Q: The target is a UPF0033 domain-containing protein from Syntrophobacteraceae, possibly just one domain of it: MQADKKLDLCGVLAPYCLLMCKSELAYMEPEAILEVHLRDPQTIEDLLTILDRSGETVLAQLQGEDHTCLWILKGKSKRPHAAASPGM

The starting binder is a nanobody: QVQLVESGGGLVQAGGSLRLSCAASGSTVSSYDSGWYRQAPGKQRELVATIFTTGSTNYADSVKGRFTISRDNAKNTVYLQMNSLKPEDTAVYYCRHTRVTGGELTLYWGQGTQVTVSS

Folding the sequences together gives this model.
């Protein structure tokens, strides 16, 4: 299966990496897959911690030539403040 | 092709321990990121633990300190050691292996093993 979206953060400063990753995931459908490219090891560790707490799952972690690639499964996180709908 | 077979489930009293095994055939476990998931009746499947090819691990908050995931490359098997079991750990436990090759994700699931924790 292919990633549903790819996000390249290799040139992005750490605070923006976390925000951009979370923002991208927020707009994706449940169980969609995001492929993220990262260079900074501390940002990778921070993401693993944050994603574990938010219900997202890192399915794979790959070492490339000069960066790391994460494949992230969007959890079944509830829509922001949406009540349970019969049609959902 | 690749097949995953879980074992080690069963009935155990609260506070007890079980070790789940996920034996792989048709592939080498050292080349996959592996995980354990569980699903209780009427609930969604949830992540329990992951072990990456690097050896790093990740755990759900509900099991931290009680469960340990490990890999034995010689036996081509991934384990989940479950200690201090609680009735809420009752579920079918599934093993998952994941690898990305050529920009494609390959994902395999086992058939599941039942864990029942009685109070």
């Amino acid at each position: 299966m292919q990633a549903d979206k790819k996000l390249d953060l290799c040139g992005v400063l750490a605070p923006y990496c976390l925000l951009m990753c979370k923002s991208e995931l927020a707009y994706m459908e449940p169980e969609a897959i995001l492929e993220v490219h990262l260079r900074d090891p501390q940002t990778i560790e921070d993401l693993l911690t944050i994603l574990d707490r938010s219900g997202e799952t890192v399915l794979a972690q790959l070492q490339g030539e000069d960066h790391t690639c994460l494949w992230i499964l969007k959890g079944k996180s509830k829509r922001p403040h949406a009540a349970a709908s019969p049609g959902m | 092709q690749v097949q995953l077979v879980e074992s080690g489930g069963g009935l155990v009293q609260a506070g007890g321990s079980l070790r789940l095994s996920c034996a792989a055939s048709g592939s080498t476990v050292s080349s996959y990121d592996s995980g354990w998931y569980r699903q209780a009746p009427g609930k969604q499947r949830e992540l329990v633990a992951t072990i990456f090819t690097t050896g790093s691990t990740n755990y759900a908050d509900s099991v931290k300190g009680r469960f340990t995931i490990s890999r034995d490359n010689a036996k081509n098997t991934v384990y989940l050691q479950m200690n201090s079991l609680k009735p809420e750990d009752t579920a079918v436990y599934y093993c998952r292996h994941t690898r990305v090759t050529g920009g494609e994700l390959t994902l395999y699931w086992g058939q599941g093993t039942q864990v029942t924790v009685s109070s």

Where do they meet?

A: The site centres on the target's strand from T57 to Q63, with W71, the N-terminal M1 and Q2, and a helix bearing E45, L48, T49 and D52 nearby. Every structure and outcome here is a computed prediction, with nothing measured. Numbering is sequential along each chain, and residues are the binder's unless marked as the target's.

Q: How does the candidate D33N/F52W/T98V fare?

A: It comes out behind the start in the prediction. Originally, D33 in CDR1 hydrogen-bonds to the backbone of target Q61, F52 in CDR2 rests against target V58 and Q61, and T98 in CDR3 meets target L59. The candidate cannot be placed reliably, so its contacts offer no explanation.

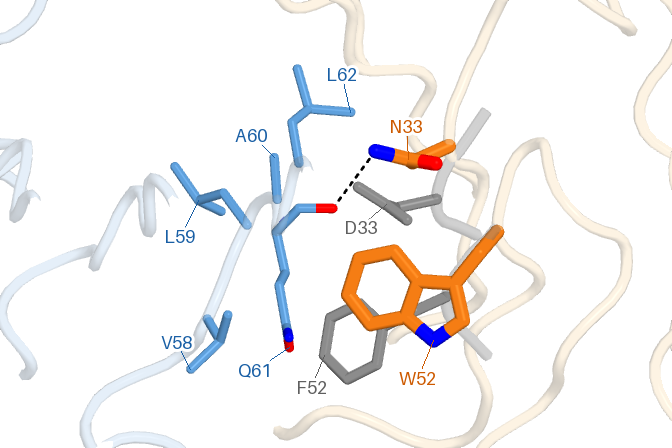
F52W and D33N beside target V58 to L62, with old side chains gray, new ones orange and target residues blue. Throughout, dashed lines are the polar contacts of just the one model drawn; the text counts only contacts that most of the models share.

Q: What about N58I/L105F?

A: The prediction puts it far behind, with no dependable pose. N58 in CDR2 only grazes the target helix, while L105 in CDR3 pairs backbones with target M1 and nestles against target L59 and W71. A rigid ring may not fit there, but neither swap is tested alone.

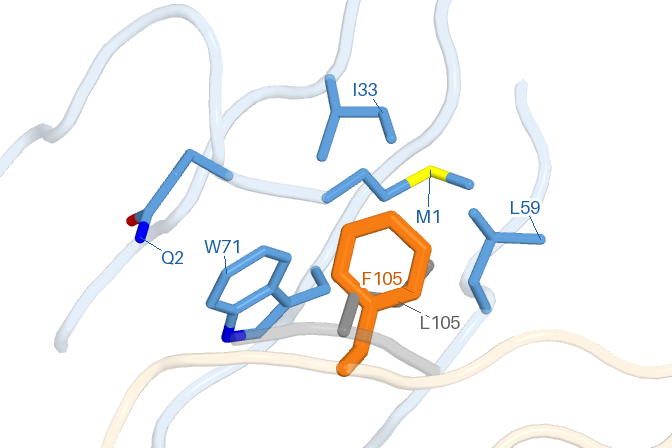
L105F overlaid on the earlier pose, near target M1, L59 and W71.

Q: And F52H by itself?

A: It comes out far behind, and its placement is uncertain. Histidine is smaller and more polar than phenylalanine, so it is probably a poorer cover for target V58 and Q61.

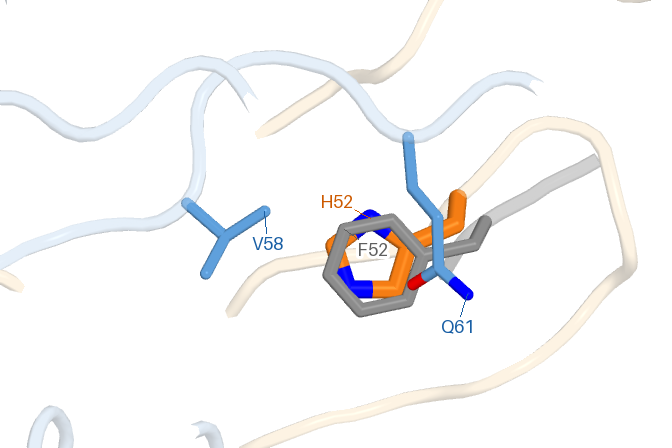
F52H beside target V58 and Q61.

Q: What does D33N/T98V/E104R do?

A: It comes out ahead in the prediction and becomes the best design so far. N33 keeps the backbone hydrogen bond to target Q61 without aspartate's charge, V98 brushes target L59 and A60, and R104 in CDR3 still meets target Q2. Elsewhere, R96 eases off target L59, while T53 gains a hydrogen bond to the target Q61 backbone and contact with target L62, and T54 reaches target Q61. Closer seating of CDR2 may explain the gain, though no single swap can be credited.

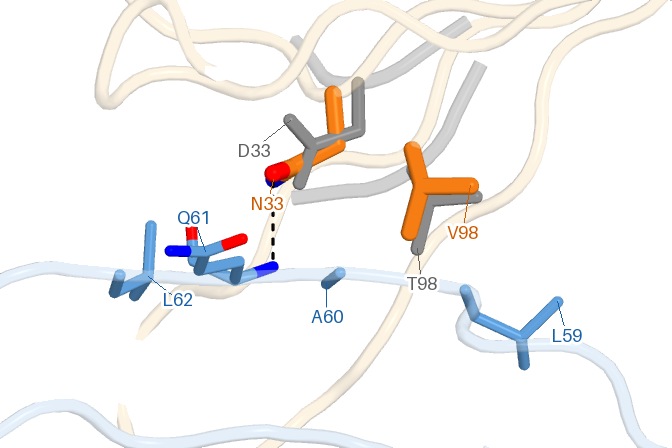
D33N and T98V along target L59 to L62.

Q: With those carried forward, what about T28P/N58R?

A: This also comes out ahead, and both swaps stay. Position 28 in CDR1 has no lasting target contact either way. Where N58 hardly reached the helix, R58 forms salt bridges with target E45 and D52, hydrogen-bonds to target T49 and lies against target L48. A long, positive side chain suits this acidic patch and plausibly outweighs two lost contacts, F52 with target L48 and T54 with target Q63, although proline may also contribute.

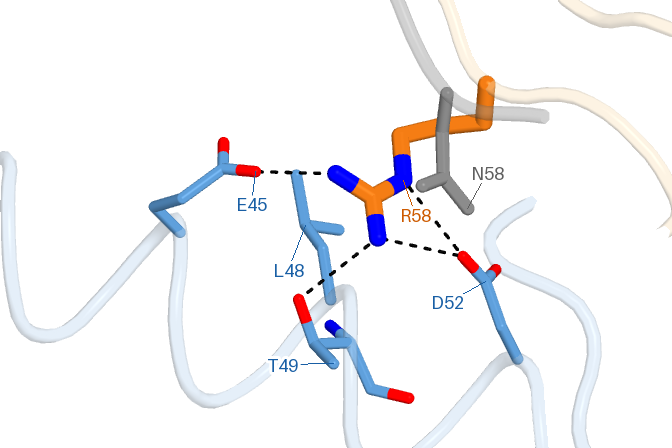
N58R among target E45, L48, T49 and D52.

Q: How does F52M/S56N/R96K compare?

A: It falls behind in the prediction. M52 keeps phenylalanine's partners, target V58, A60 and Q61. N56 adds a hydrogen bond to target Q61, and K96 makes only glancing contact. However, R58 loses its bond to target T49. That loss or methionine's flexibility could be the cost.

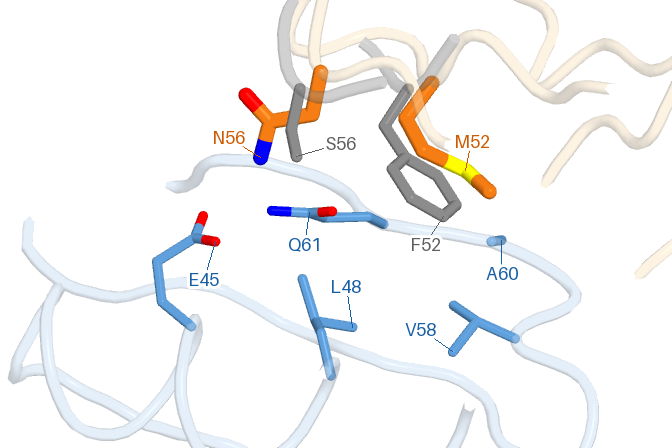
F52M and S56N near target L48, V58, A60 and Q61.

Q: And T54S/V98R?

A: That candidate lands far behind, without a trustworthy pose. T54 skims target Q61 and Q63, and V98 skims target L59 and A60. A long, charged arginine may be unwelcome beside that nonpolar pair, though T54S could share the blame.

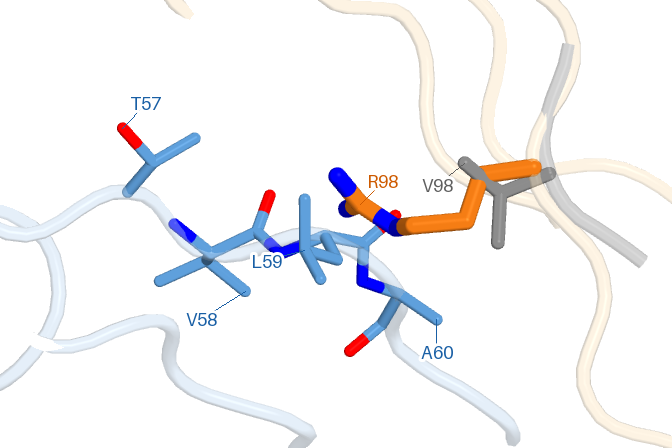
V98R overlaid on the earlier pose, beside target T57 to A60.

Q: What happens with S56T/T57I?

A: The prediction places it ahead, making it the best design so far. Within CDR2, T56 lightly touches target L48 as well as Q61, and position 57 has no steady contact before or after. Nearby T54 gains contact with target L62 and Q63, so the swaps may act indirectly by settling the loop.

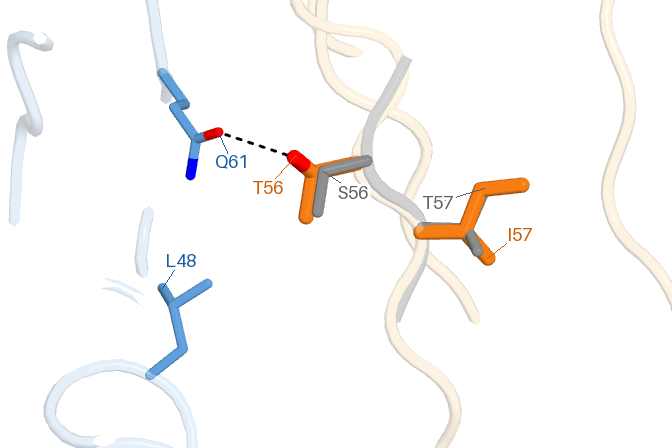
S56T and T57I near target L48 and Q61.

Q: From there, what about F52H/R96G?

A: It comes out far behind and cannot be placed with confidence. The phenyl ring over target V58, A60 and Q61 goes, as does the arginine grazing target T57 and L59. F52H was already costly alone, so glycine's share is unclear.

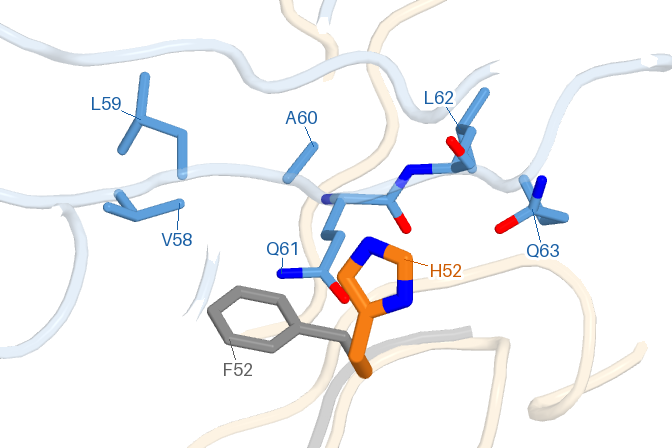
F52H overlaid on the earlier pose, along target V58 to Q63.

Q: How about V98K alone?

A: Far behind in the prediction, with no reliable pose. Valine's contact with target L59 and A60 is light, yet the position matters, probably because this nonpolar spot cannot accommodate lysine's length or charge.

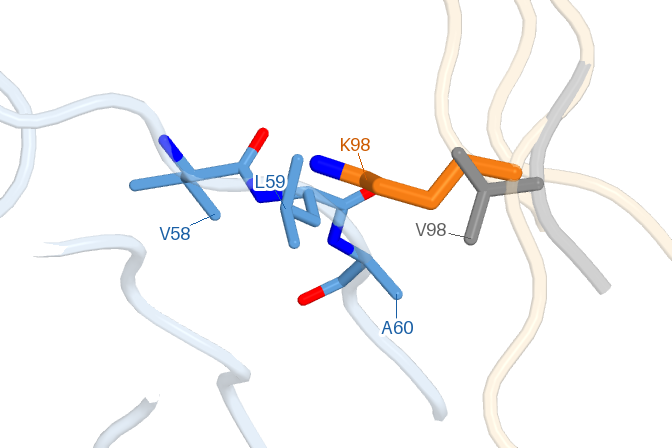
V98K overlaid on the earlier pose, beside target V58, L59 and A60.

Q: What does F52M/T53N/L107S give?

A: It comes out behind. M52 retains the strand contacts, but N53 loses the bond to the target Q61 backbone, and the small S107 in CDR3 scarcely reaches target M1, which L105 now leans on. As in the other F52M candidate, R58 loses its bond to target T49. Any of these losses could contribute.

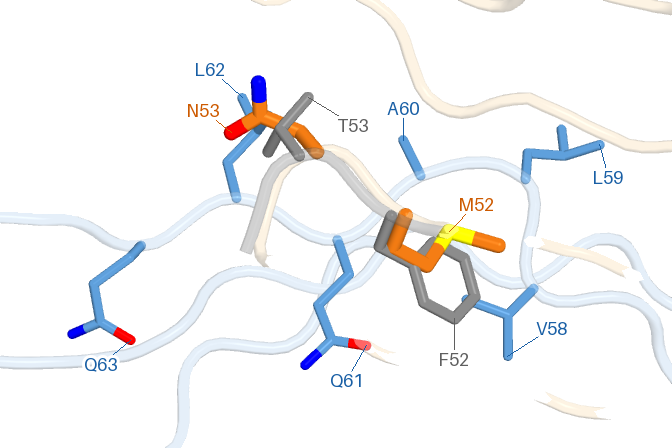
F52M and T53N along target V58 to Q63.

Q: And F52V?

A: The prediction leaves it far behind. Valine touches target Q61 but no longer covers target V58 or A60, and T54 loses its packing against target Q61, L62 and Q63. Being nonpolar seems insufficient here without the ring's reach.

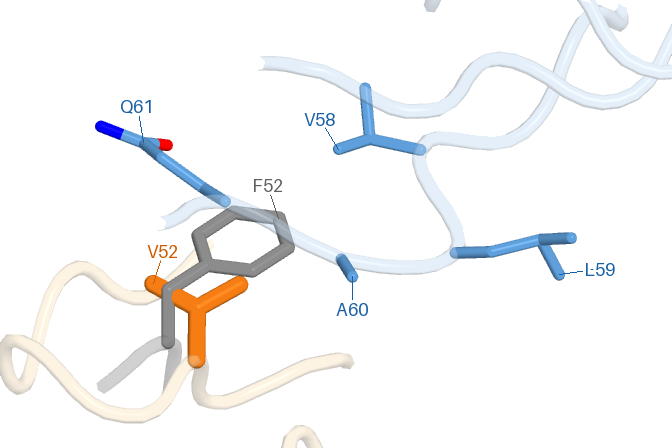
F52V beside target V58 to Q61.

Q: What about N33R/L105E?

A: It comes out far behind, its pose unresolved. Arginine replaces the compact amide bonded to the target Q61 backbone, and glutamate brings charge to where leucine met target L59 and W71. Either mismatch could be responsible.

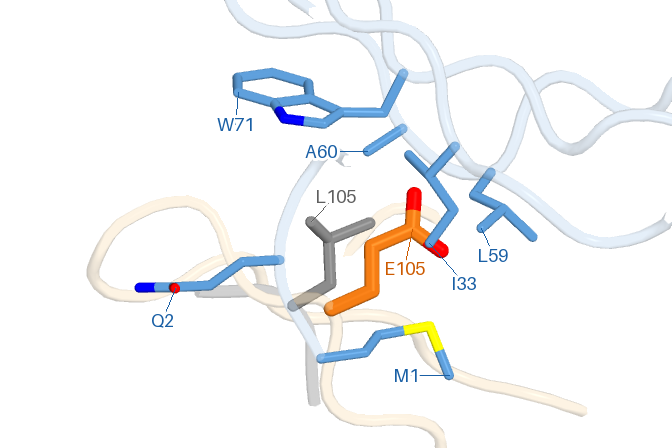
L105E overlaid on the earlier pose, near target M1, L59 and W71.

Q: How does R96W/L105R do?

A: This too falls far behind, with no dependable placement. Tryptophan adds bulk where R96 grazed target T57 and L59, and arginine puts charge by target L59 and W71. That patch may dislike either charge, but neither is tested alone.

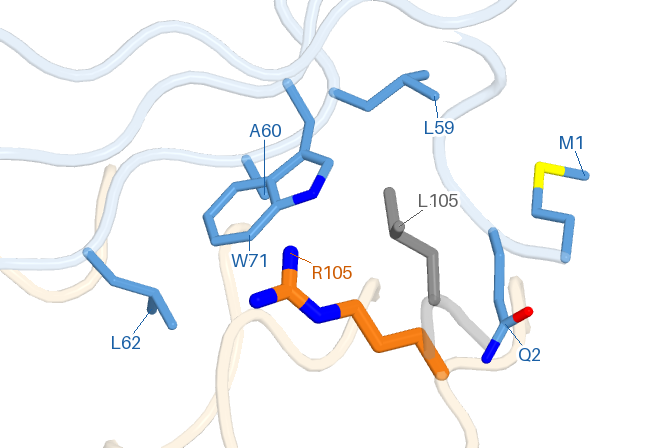
L105R overlaid on the earlier pose, near target M1, L59, L62 and W71.

Q: And N33I/V98G?

A: In the prediction it is far behind, and its position is uncertain. Isoleucine's side chain cannot hydrogen-bond to target Q61, while glycine removes the side chain beside target L59 and A60 and may loosen CDR3. Their effects cannot be separated.

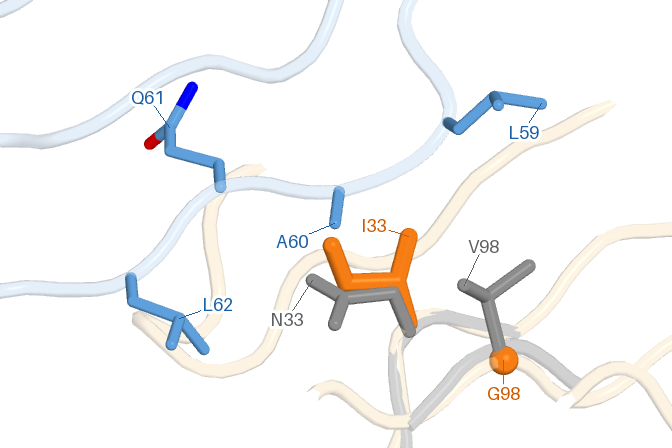
N33I and V98G overlaid on the earlier pose, along target L59 to L62.

Q: What happens with F52V/T53S?

A: It comes out far behind. The losses seen with F52V alone recur, which probably explains much of the result. S53 keeps the bond to the target Q61 backbone but, lacking threonine's methyl group, gives up target L62.

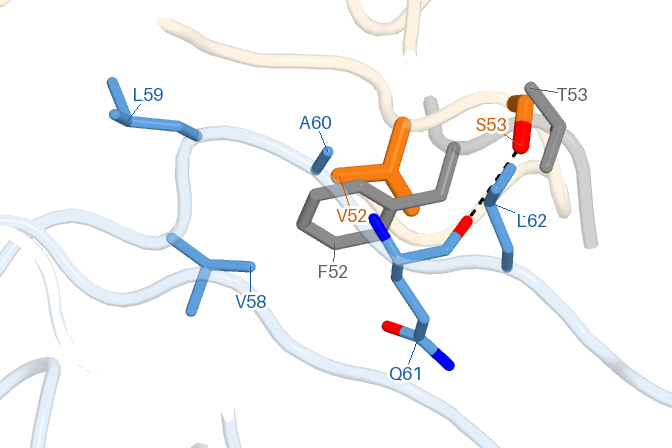
F52V and T53S along target V58 to L62.

Q: How about T53D/R58G/V98L?

A: The prediction has it far behind, without a credible pose. Glycine cannot form the salt bridges to target E45 and D52, aspartate places charge by target L62, and leucine adds bulk by target L59 and A60. Each is a plausible cost.

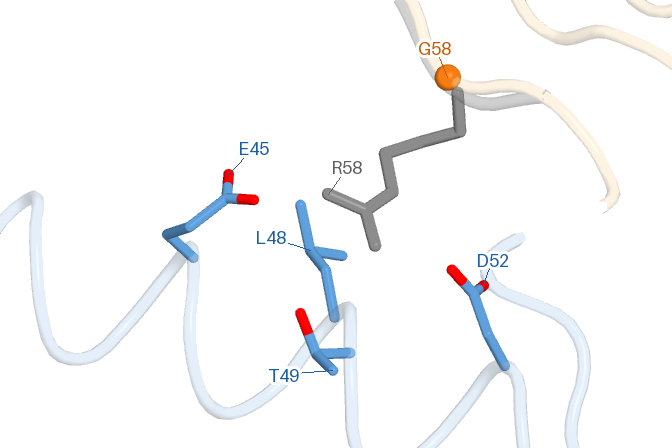
R58G overlaid on the earlier pose, near target E45, L48, T49 and D52.

Q: And T53V?

A: It comes out ahead and becomes the best design so far. Valine has threonine's branched shape and keeps the contact with target L62, while giving up the hydrogen bond to the target Q61 backbone. The contacts alone do not explain the gain. Perhaps that bond did not repay the cost of stripping water from the hydroxyl.

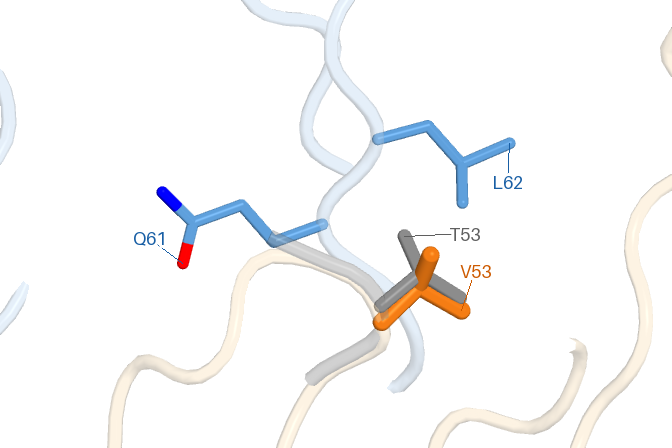
T53V beside target Q61 and L62.

Q: What does N33S do?

A: It ends up behind in the prediction. Serine still meets target A60 but loses the bond to the target Q61 backbone, probably because it is too short. T54 also loses a hydrogen bond to target Q61.

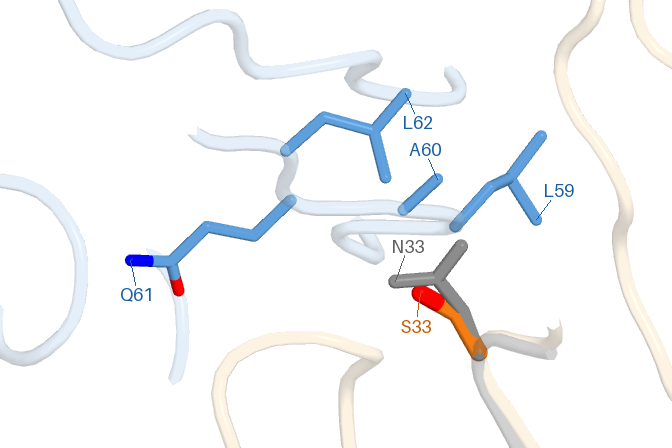
N33S along target L59 to L62.

Q: Which design is best overall?

A: The one carrying T28P/D33N/T53V/S56T/T57I/N58R/T98V/E104R, which comes out far ahead of the start in the prediction and has a confidently modelled interface: QVQLVESGGGLVQAGGSLRLSCAASGSPVSSYNSGWYRQAPGKQRELVATIFVTGTIRYADSVKGRFTISRDNAKNTVYLQMNSLKPEDTAVYYCRHVRVTGGRLTLYWGQGTQVTVSS

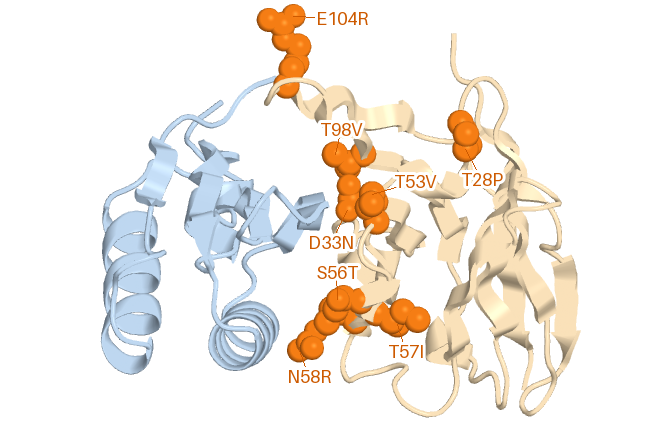
The whole final complex, with the target pale blue, the binder pale orange and side chains that differ from the start as orange spheres.

Q: So what does this target want from a binder?

A: The predictions favor nonpolar cover along its strand: F52 over target V58, A60 and Q61, V53 on target L62, V100 on target L62 and W71, and L105 on target L59 and W71. Hydrogen bonds gather at target Q61, from N33 to its backbone and also from T54 and T56. The acidic helix suits the long, positive R58. At the target's N-terminus, L105 pairs backbones with target M1, L107 rests against that residue, and R104 meets target Q2.

They disfavor histidine or valine at 52, serine at 33 and lysine at 98, where a compact valine serves despite little contact. Less directly, the combined swaps argue against other replacements for F52, charge or a ring at 105, and removing R58. Shape and a match in polarity appear to matter more than keeping every hydrogen bond.